The starting design was an antibody Fv modelled against a carboxymuconolactone decarboxylase family protein. VH lay along the target's C-terminal loop, while VL touched the start of that loop and the neighbouring helices. The structures and binding effects described here were all predicted, and no binder was made or tested.

Target: MAPNEQAQKNHDELFPNHVSTVAVTDPELIEIFDNFAFDELLRTTKLDIRTRLMVQLAAIIACQAVREYRAMLGAALNVGVTPIEAKEILYHAVPYVGIARAYDFIQATNEVMMERGIEIPLPA

Starting design: VH: QVQLVQSGAEVKKPGASVKVSCKASGYTSTSKMIHWVRQAPGQGLEWMGYIYISNGITKYNEKFKGKATMTSDTSASTAYMELSSLRSDDTAVYYCARNAPDGIAFGYWGQGTTVTVSS VL: DIVMTQSPSTLSASVGDRVTITCKASQSVFRLLAWYQQKPGKAPKLLISDATTLQSGVPSRFSGSGSGTEFTLTISSLQPDDFATYFCQQYFNLPRTFGQGTKLEIK

Structure prediction before any mutation:
Amino acid sequence: MAPNEQAQKNHDELFPNHVSTVAVTDPELIEIFDNFAFDELLRTTKLDIRTRLMVQLAAIIACQAVREYRAMLGAALNVGVTPIEAKEILYHAVPYVGIARAYDFIQATNEVMMERGIEIPLPA
Amino acid sequence: QVQLVQSGAEVKKPGASVKVSCKASGYTSTSKMIHWVRQAPGQGLEWMGYIYISNGITKYNEKFKGKATMTSDTSASTAYMELSSLRSDDTAVYYCARNAPDGIAFGYWGQGTTVTVSS
Amino acid sequence: DIVMTQSPSTLSASVGDRVTITCKASQSVFRLLAWYQQKPGKAPKLLISDATTLQSGVPSRFSGSGSGTEFTLTISSLQPDDFATYFCQQYFNLPRTFGQGTKLEIK
């Protein structure tokens, strides 16, 4: 059981080194999800990949999914979301999620950026 | 304008050490991340690591652990790199560099410090 | 470590020529690739970031293309000031790595 070829291609363009343990333990769920998220949904989108990932980052912060945020932030940087844009997405989420809920995302953001040699705090 | 000004050329004997400096100016940020890049004669460029001037936090290319030690002086806005136990293959130009403001690529470079190790 | 391989190592060309330099990554670096120009005795100068984005003050005759593992720097009409060594660099992973360089010489 595997996602279709287009879904695999689109997924791997964002997450080239991702090896999913869930794909081994729950292959039917991953096939269904990846075919939807990385193929069917993308066939009709009017958002370019950069804008789409920016929207998705905000949604993930609101859902408080910090593990998924780290992976998605990496993908966003890969496709041209700038470090300052990524920081501002997080900052603009703070009024709606609260500073206490943002702390783990501040840490995750800084860690992902520093692992790439990106200066923190960002230059003006 | 951001400027990176490095210390002058050094000639050393094998077994000695050298400390190269990189003074950063024109910044409004207190953080000031500085990367170090070396270029051996007739060779390409190698990333050695980075240091934050503000707090001394570093990341090293594994290849240069044990050879290079990066330090900083926050009040002088200066990064240092010390090369220990110099060998002839440490002869190179050593650059400091900083990321461009809107990107990750190296937009600002020091003029380079030539370190020559010879008997 | 991601290995960046440039070709050719040396390129001879005349003023007015169109030249192309290629850079190949050992694994995908997406679009996180820069091109630098270096003249003898000088520090590298950033020409292009994000594979295609021309830096401020860089002449429009320079262009970059590619993504993933293959990238190209093109100079559409070579000028005397363009004779230099060119390096690509990936900044997807640490350690950041550079191509070995392409020396562009006057014919």

Residues are numbered sequentially along each chain, and binder residues are marked VH or VL. Several binder side chains hydrogen-bonded to the target backbone between Met114 and Ile120, and VH Arg98 formed a salt bridge with target Glu119. Hydrophobic VL residues gathered around target Asn78. This design served as the current lead until a variant outranked it.

VL Arg96→Lys ranked worse than the starting design. In CDR-L3, arginine had hydrogen-bonded to the backbone of target Arg116 and Gly117, whereas the lysine variant could not be placed with confidence. Positive charge alone was apparently no substitute for arginine's broad, branched tip.

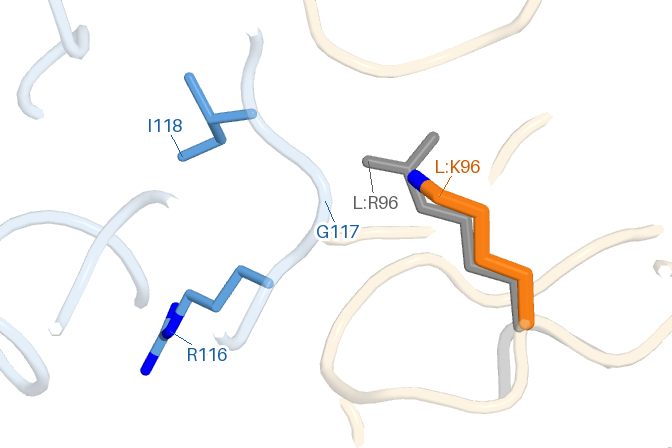
VL Arg96→Lys, with the old side chain in gray, the new in orange, and target Arg116, Gly117 and Ile118 in blue. Here and below, any dashes link polar atoms that lie close in one sampled model; the discussion ignores those that don't recur across predictions.

VH Lys32→Ser was predicted to be harmless but offered no gain, so it was not kept. Either residue at this CDR-H1 position only grazed target Glu119, suggesting that lysine's charge contributed little. Neighbouring VH Ser31 lost its hydrogen bond to the backbone of target Ile120 at no evident cost.

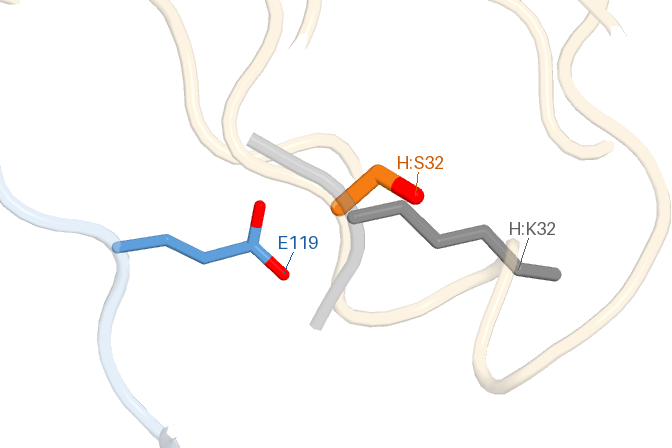
VH Lys32→Ser beside target Glu119.

With VH Met33→Asp, the design ranked far worse. This CDR-H1 methionine had rested against target Gly117, Ile118 and Glu119, and no reliable binding pose emerged with aspartate. A short, charged side chain probably gave up that packing and repelled the glutamate.

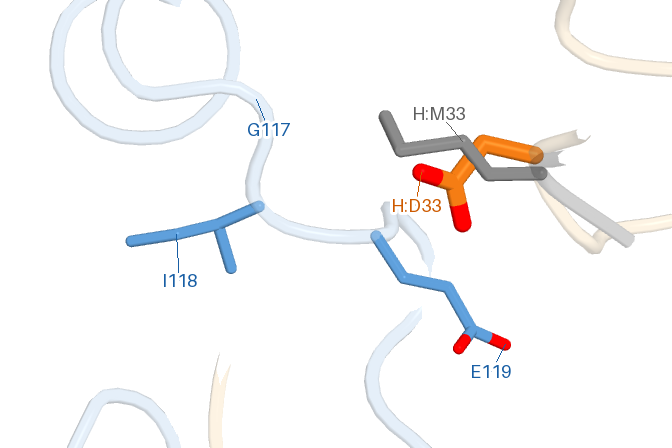
VH Met33→Asp with target Gly117, Ile118 and Glu119.

VL Phe30→Leu was predicted to weaken binding greatly. The CDR-L1 ring had lain against target Glu13, Pro16 and Asn78, and with leucine the complex became uncertain. Both residues are hydrophobic, so shape may have mattered.

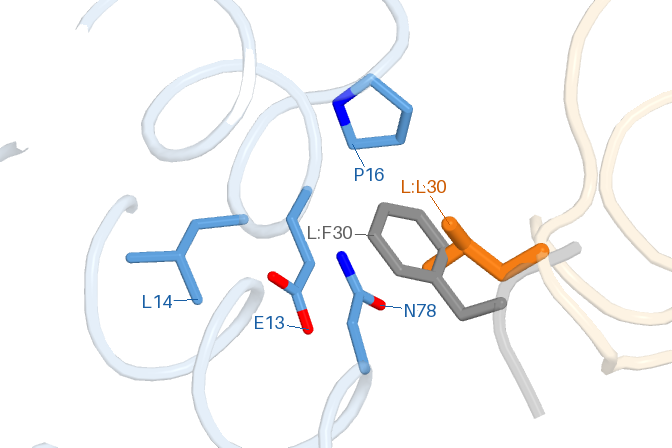
VL Phe30→Leu near target Glu13, Leu14, Pro16 and Asn78.

VL Arg96→Pro ranked better and became the current lead. Proline gave up the hydrogen bonds to target Arg116 and Gly117 without making a consistent contact of its own, and VH Tyr50 lost its packing against target Gly117. The contacts did not explain the gain, though proline might have stiffened CDR-L3.

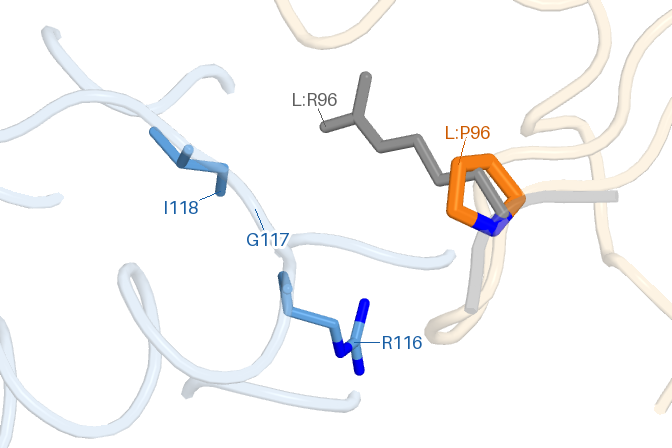
VL Arg96→Pro alongside target Arg116, Gly117 and Ile118.

The substitution VH Ile104→His was predicted to be very harmful. Isoleucine in CDR-H3 had made a hydrophobic contact with target Ile118, while the histidine variant found no convincing fit. A polar ring was probably a poor partner for that aliphatic side chain.

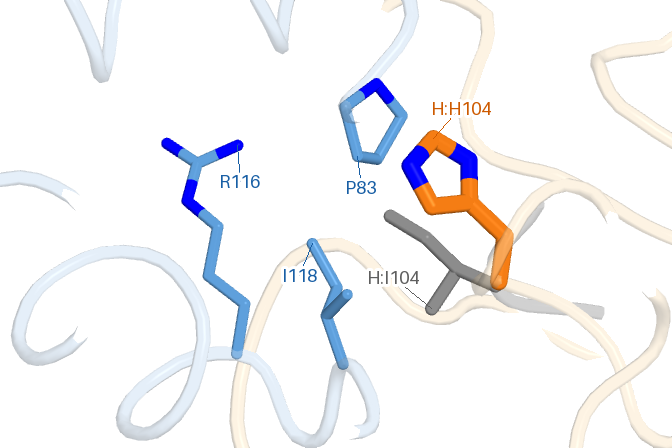
VH Ile104→His with target Pro83, Arg116 and Ile118.

A variant combining VH Lys32→Ser, VH Asn55→Phe and VL Phe30→Val ranked better, and all three were carried forward. VH Ser32 only brushed target Glu119, where lysine had by then made a backbone hydrogen bond. In CDR-H2, VH Asn55 had bonded to the backbone of target Pro123 and touched Ala124, but phenylalanine held no lasting contact. VL Val30 kept the packing against target Pro16 and Asn78 while releasing Glu13 and Leu14.

Elsewhere, VH Tyr27 gained hydrogen bonds to the backbone of target Pro123 and Ala124 and packed against the latter, while VH Ser29, Ser31 and Tyr52 lost hydrogen bonds to the target. This shifted grip may have helped, but no single substitution could be credited.

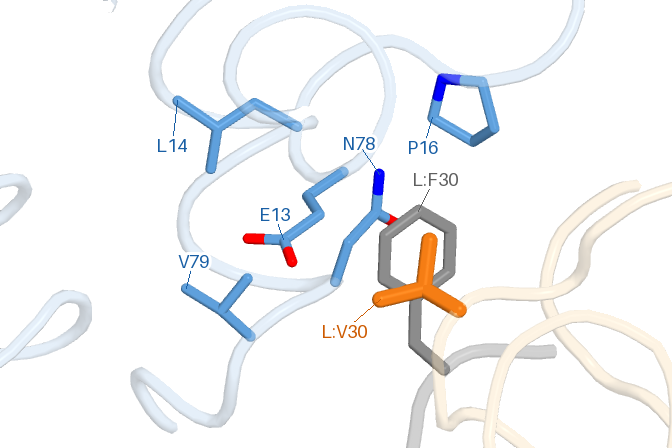
VL Phe30→Val among target Glu13, Leu14, Pro16, Asn78 and Val79.

Together, VH Tyr52→Gln, VH Asn99→Gln and VH Asp102→Ser ranked far worse than the current lead. Tyrosine had packed against target Met114 and Ile120 and bonded to the latter's backbone. In CDR-H3, asparagine had bonded to the backbone of target Gly117, and aspartate to target Thr82 and the Ile84 backbone. The variant had no dependable pose. Losing the ring or changing the reach of either polar side chain could have been responsible.

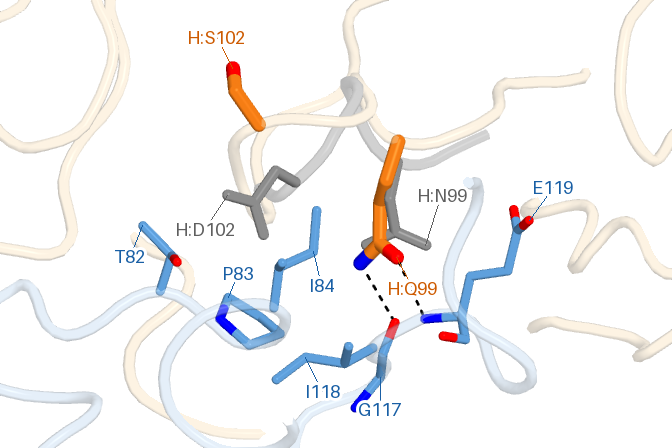
VH Asn99→Gln and VH Asp102→Ser with target Thr82 to Ile84 and Gly117 to Glu119.

Introducing VH Arg98→Tyr, VL Leu32→Tyr and VL Phe92→Glu was predicted to weaken binding sharply. Arginine had supplied the salt bridge to target Glu119, and both VL residues had touched target Asn78, with phenylalanine also reaching Pro16. How the variant would sit was unclear. The missing charge pair, extra bulk and new negative charge were all plausible causes.

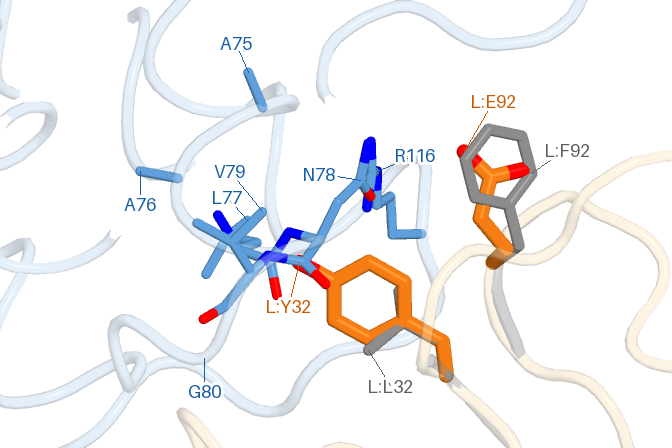
VL Phe92→Glu and VL Leu32→Tyr, laid onto the earlier design's pose, near target Ala75 to Gly80 and Arg116.

On its own, VH Asn99→Phe ranked far worse. Asparagine had bonded to the backbone of target Gly117 and pressed against Glu119, while phenylalanine left the pose unresolved. Its ring cannot form that bond and may have crowded the target loop.

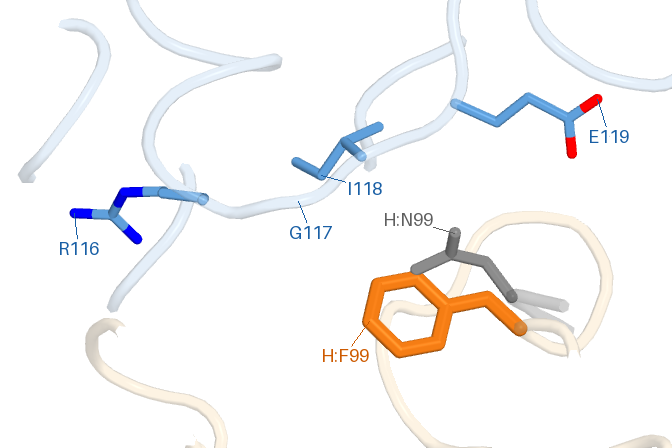
VH Asn99→Phe beside target Arg116 to Glu119.

The combination of VH Tyr27→Phe, VH Tyr50→Gln and VL Arg31→Leu was predicted to be highly harmful. VH Tyr27 had bonded to the backbone of target Pro123 and Ala124, VH Tyr50 to that of target Met114, and VL Arg31 had leaned on target Val79. No trustworthy complex resulted. Removing the tyrosine hydroxyls offered one explanation, although the effects were not separated.

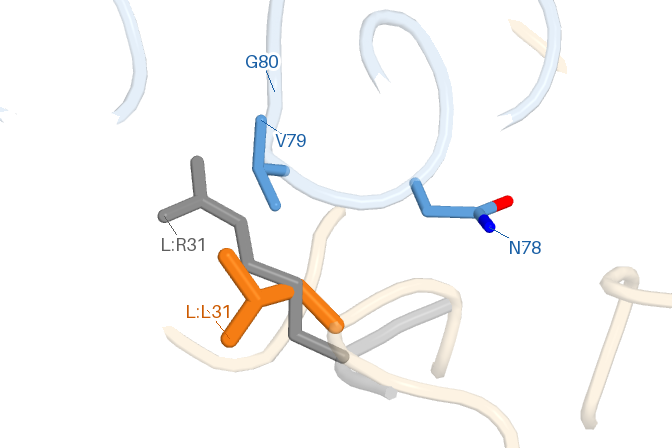
VL Arg31→Leu next to target Asn78, Val79 and Gly80.

The VH Asp102→Leu variant ranked far worse. Aspartate had nestled against target Thr82 and Ile84, hydrogen-bonding to both, and the leucine variant could not be positioned reliably. Leucine branches similarly but lacks hydrogen-bond acceptors in its side chain, suggesting that this spot needed polarity.

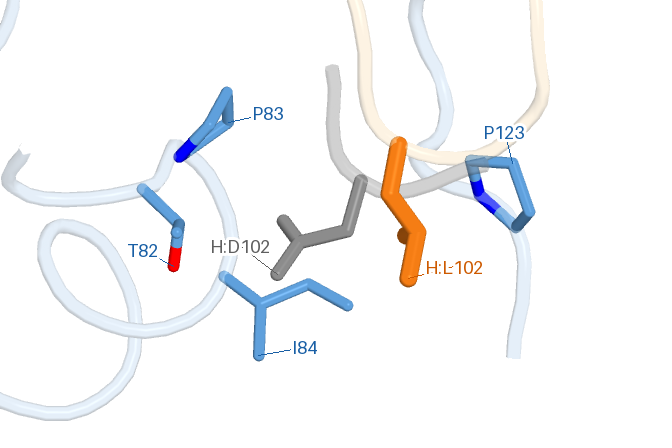
VH Asp102→Leu with target Thr82, Pro83, Ile84 and Pro123.

Made together, VH Ser31→Thr, VH Tyr50→Asn and VL Leu94→His were predicted to weaken binding severely. Serine had only skimmed target Glu119 and Leu122, but tyrosine had engaged target Met114 and Gly117, and leucine had covered target Glu115 to Gly117. The new arrangement remained uncertain. Shortening the tyrosine or replacing leucine with a polar ring seemed the likelier causes, though neither was isolated.

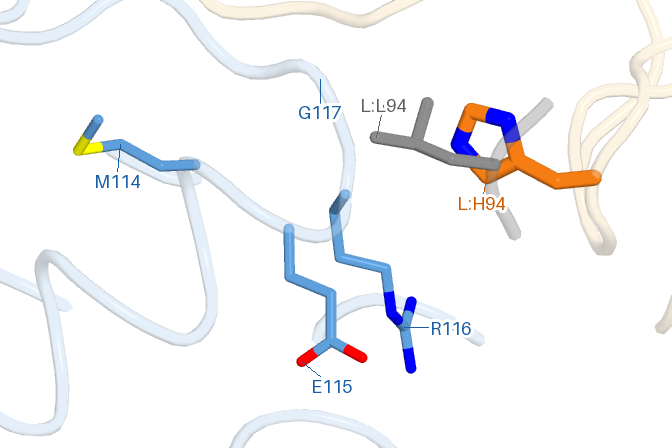
VL Leu94→His beside target Met114 to Gly117.

VL Pro96→Arg ranked better and became the current lead. Where proline had lacked a stable contact, arginine restored the hydrogen bonds to the backbone of target Arg116 and Gly117. Because the opposite substitution had also ranked better, these bonds could not explain both results. The intervening substitutions may have changed the preference, or the predictions may simply have varied.

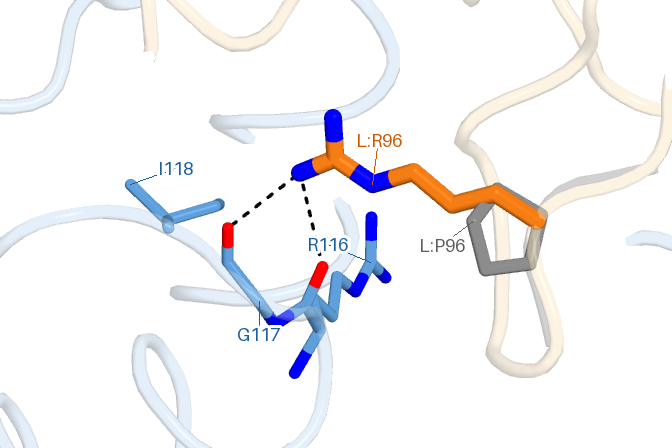
VL Pro96→Arg with target Arg116, Gly117 and Ile118.

This variant was the best overall and ranked far better than the start, with moderate confidence in its predicted interface. Its net substitutions were VH Lys32→Ser, VH Asn55→Phe and VL Phe30→Val.

Final design: VH: QVQLVQSGAEVKKPGASVKVSCKASGYTSTSSMIHWVRQAPGQGLEWMGYIYISFGITKYNEKFKGKATMTSDTSASTAYMELSSLRSDDTAVYYCARNAPDGIAFGYWGQGTTVTVSS VL: DIVMTQSPSTLSASVGDRVTITCKASQSVVRLLAWYQQKPGKAPKLLISDATTLQSGVPSRFSGSGSGTEFTLTISSLQPDDFATYFCQQYFNLPRTFGQGTKLEIK

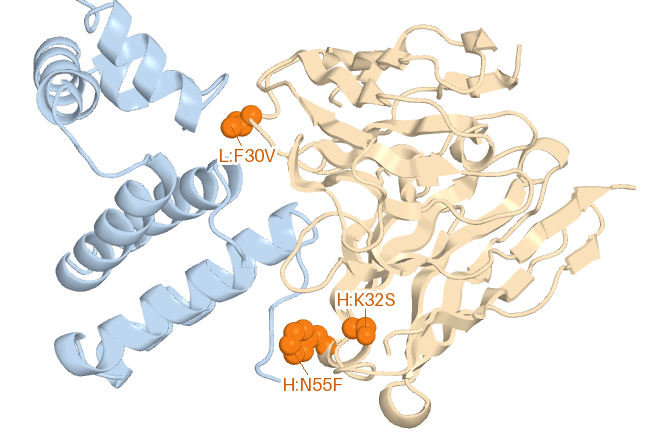
The whole final complex, with the target in pale blue, the binder in pale orange and the side chains that differ from the start as orange spheres.

Against this target, the predictions favored hydrogen bonds to the C-terminal backbone, supported by close hydrophobic packing. Single substitutions made the clearest case for nonpolar side chains at VH Met33 and Ile104 against target Ile118, a small polar one at VH Asn99, and a hydrogen-bond acceptor at VH Asp102 facing target Thr82 and Ile84. Combined substitutions gave less direct support for VH Tyr27, Tyr50 and Tyr52 along the target backbone, the positive VH Arg98 opposite target Glu119, and the hydrophobic VL Leu32, Phe92 and Leu94.

The best-ranked design held valine at VL position 30 and arginine at VL position 96, whereas leucine and lysine, respectively, had ranked worse in the starting background, so chemical resemblance was an unreliable guide. The predictions argued against putting charged or polar groups into the hydrophobic contacts, and against replacing the polar contacts of CDR-H3 with hydrophobic bulk.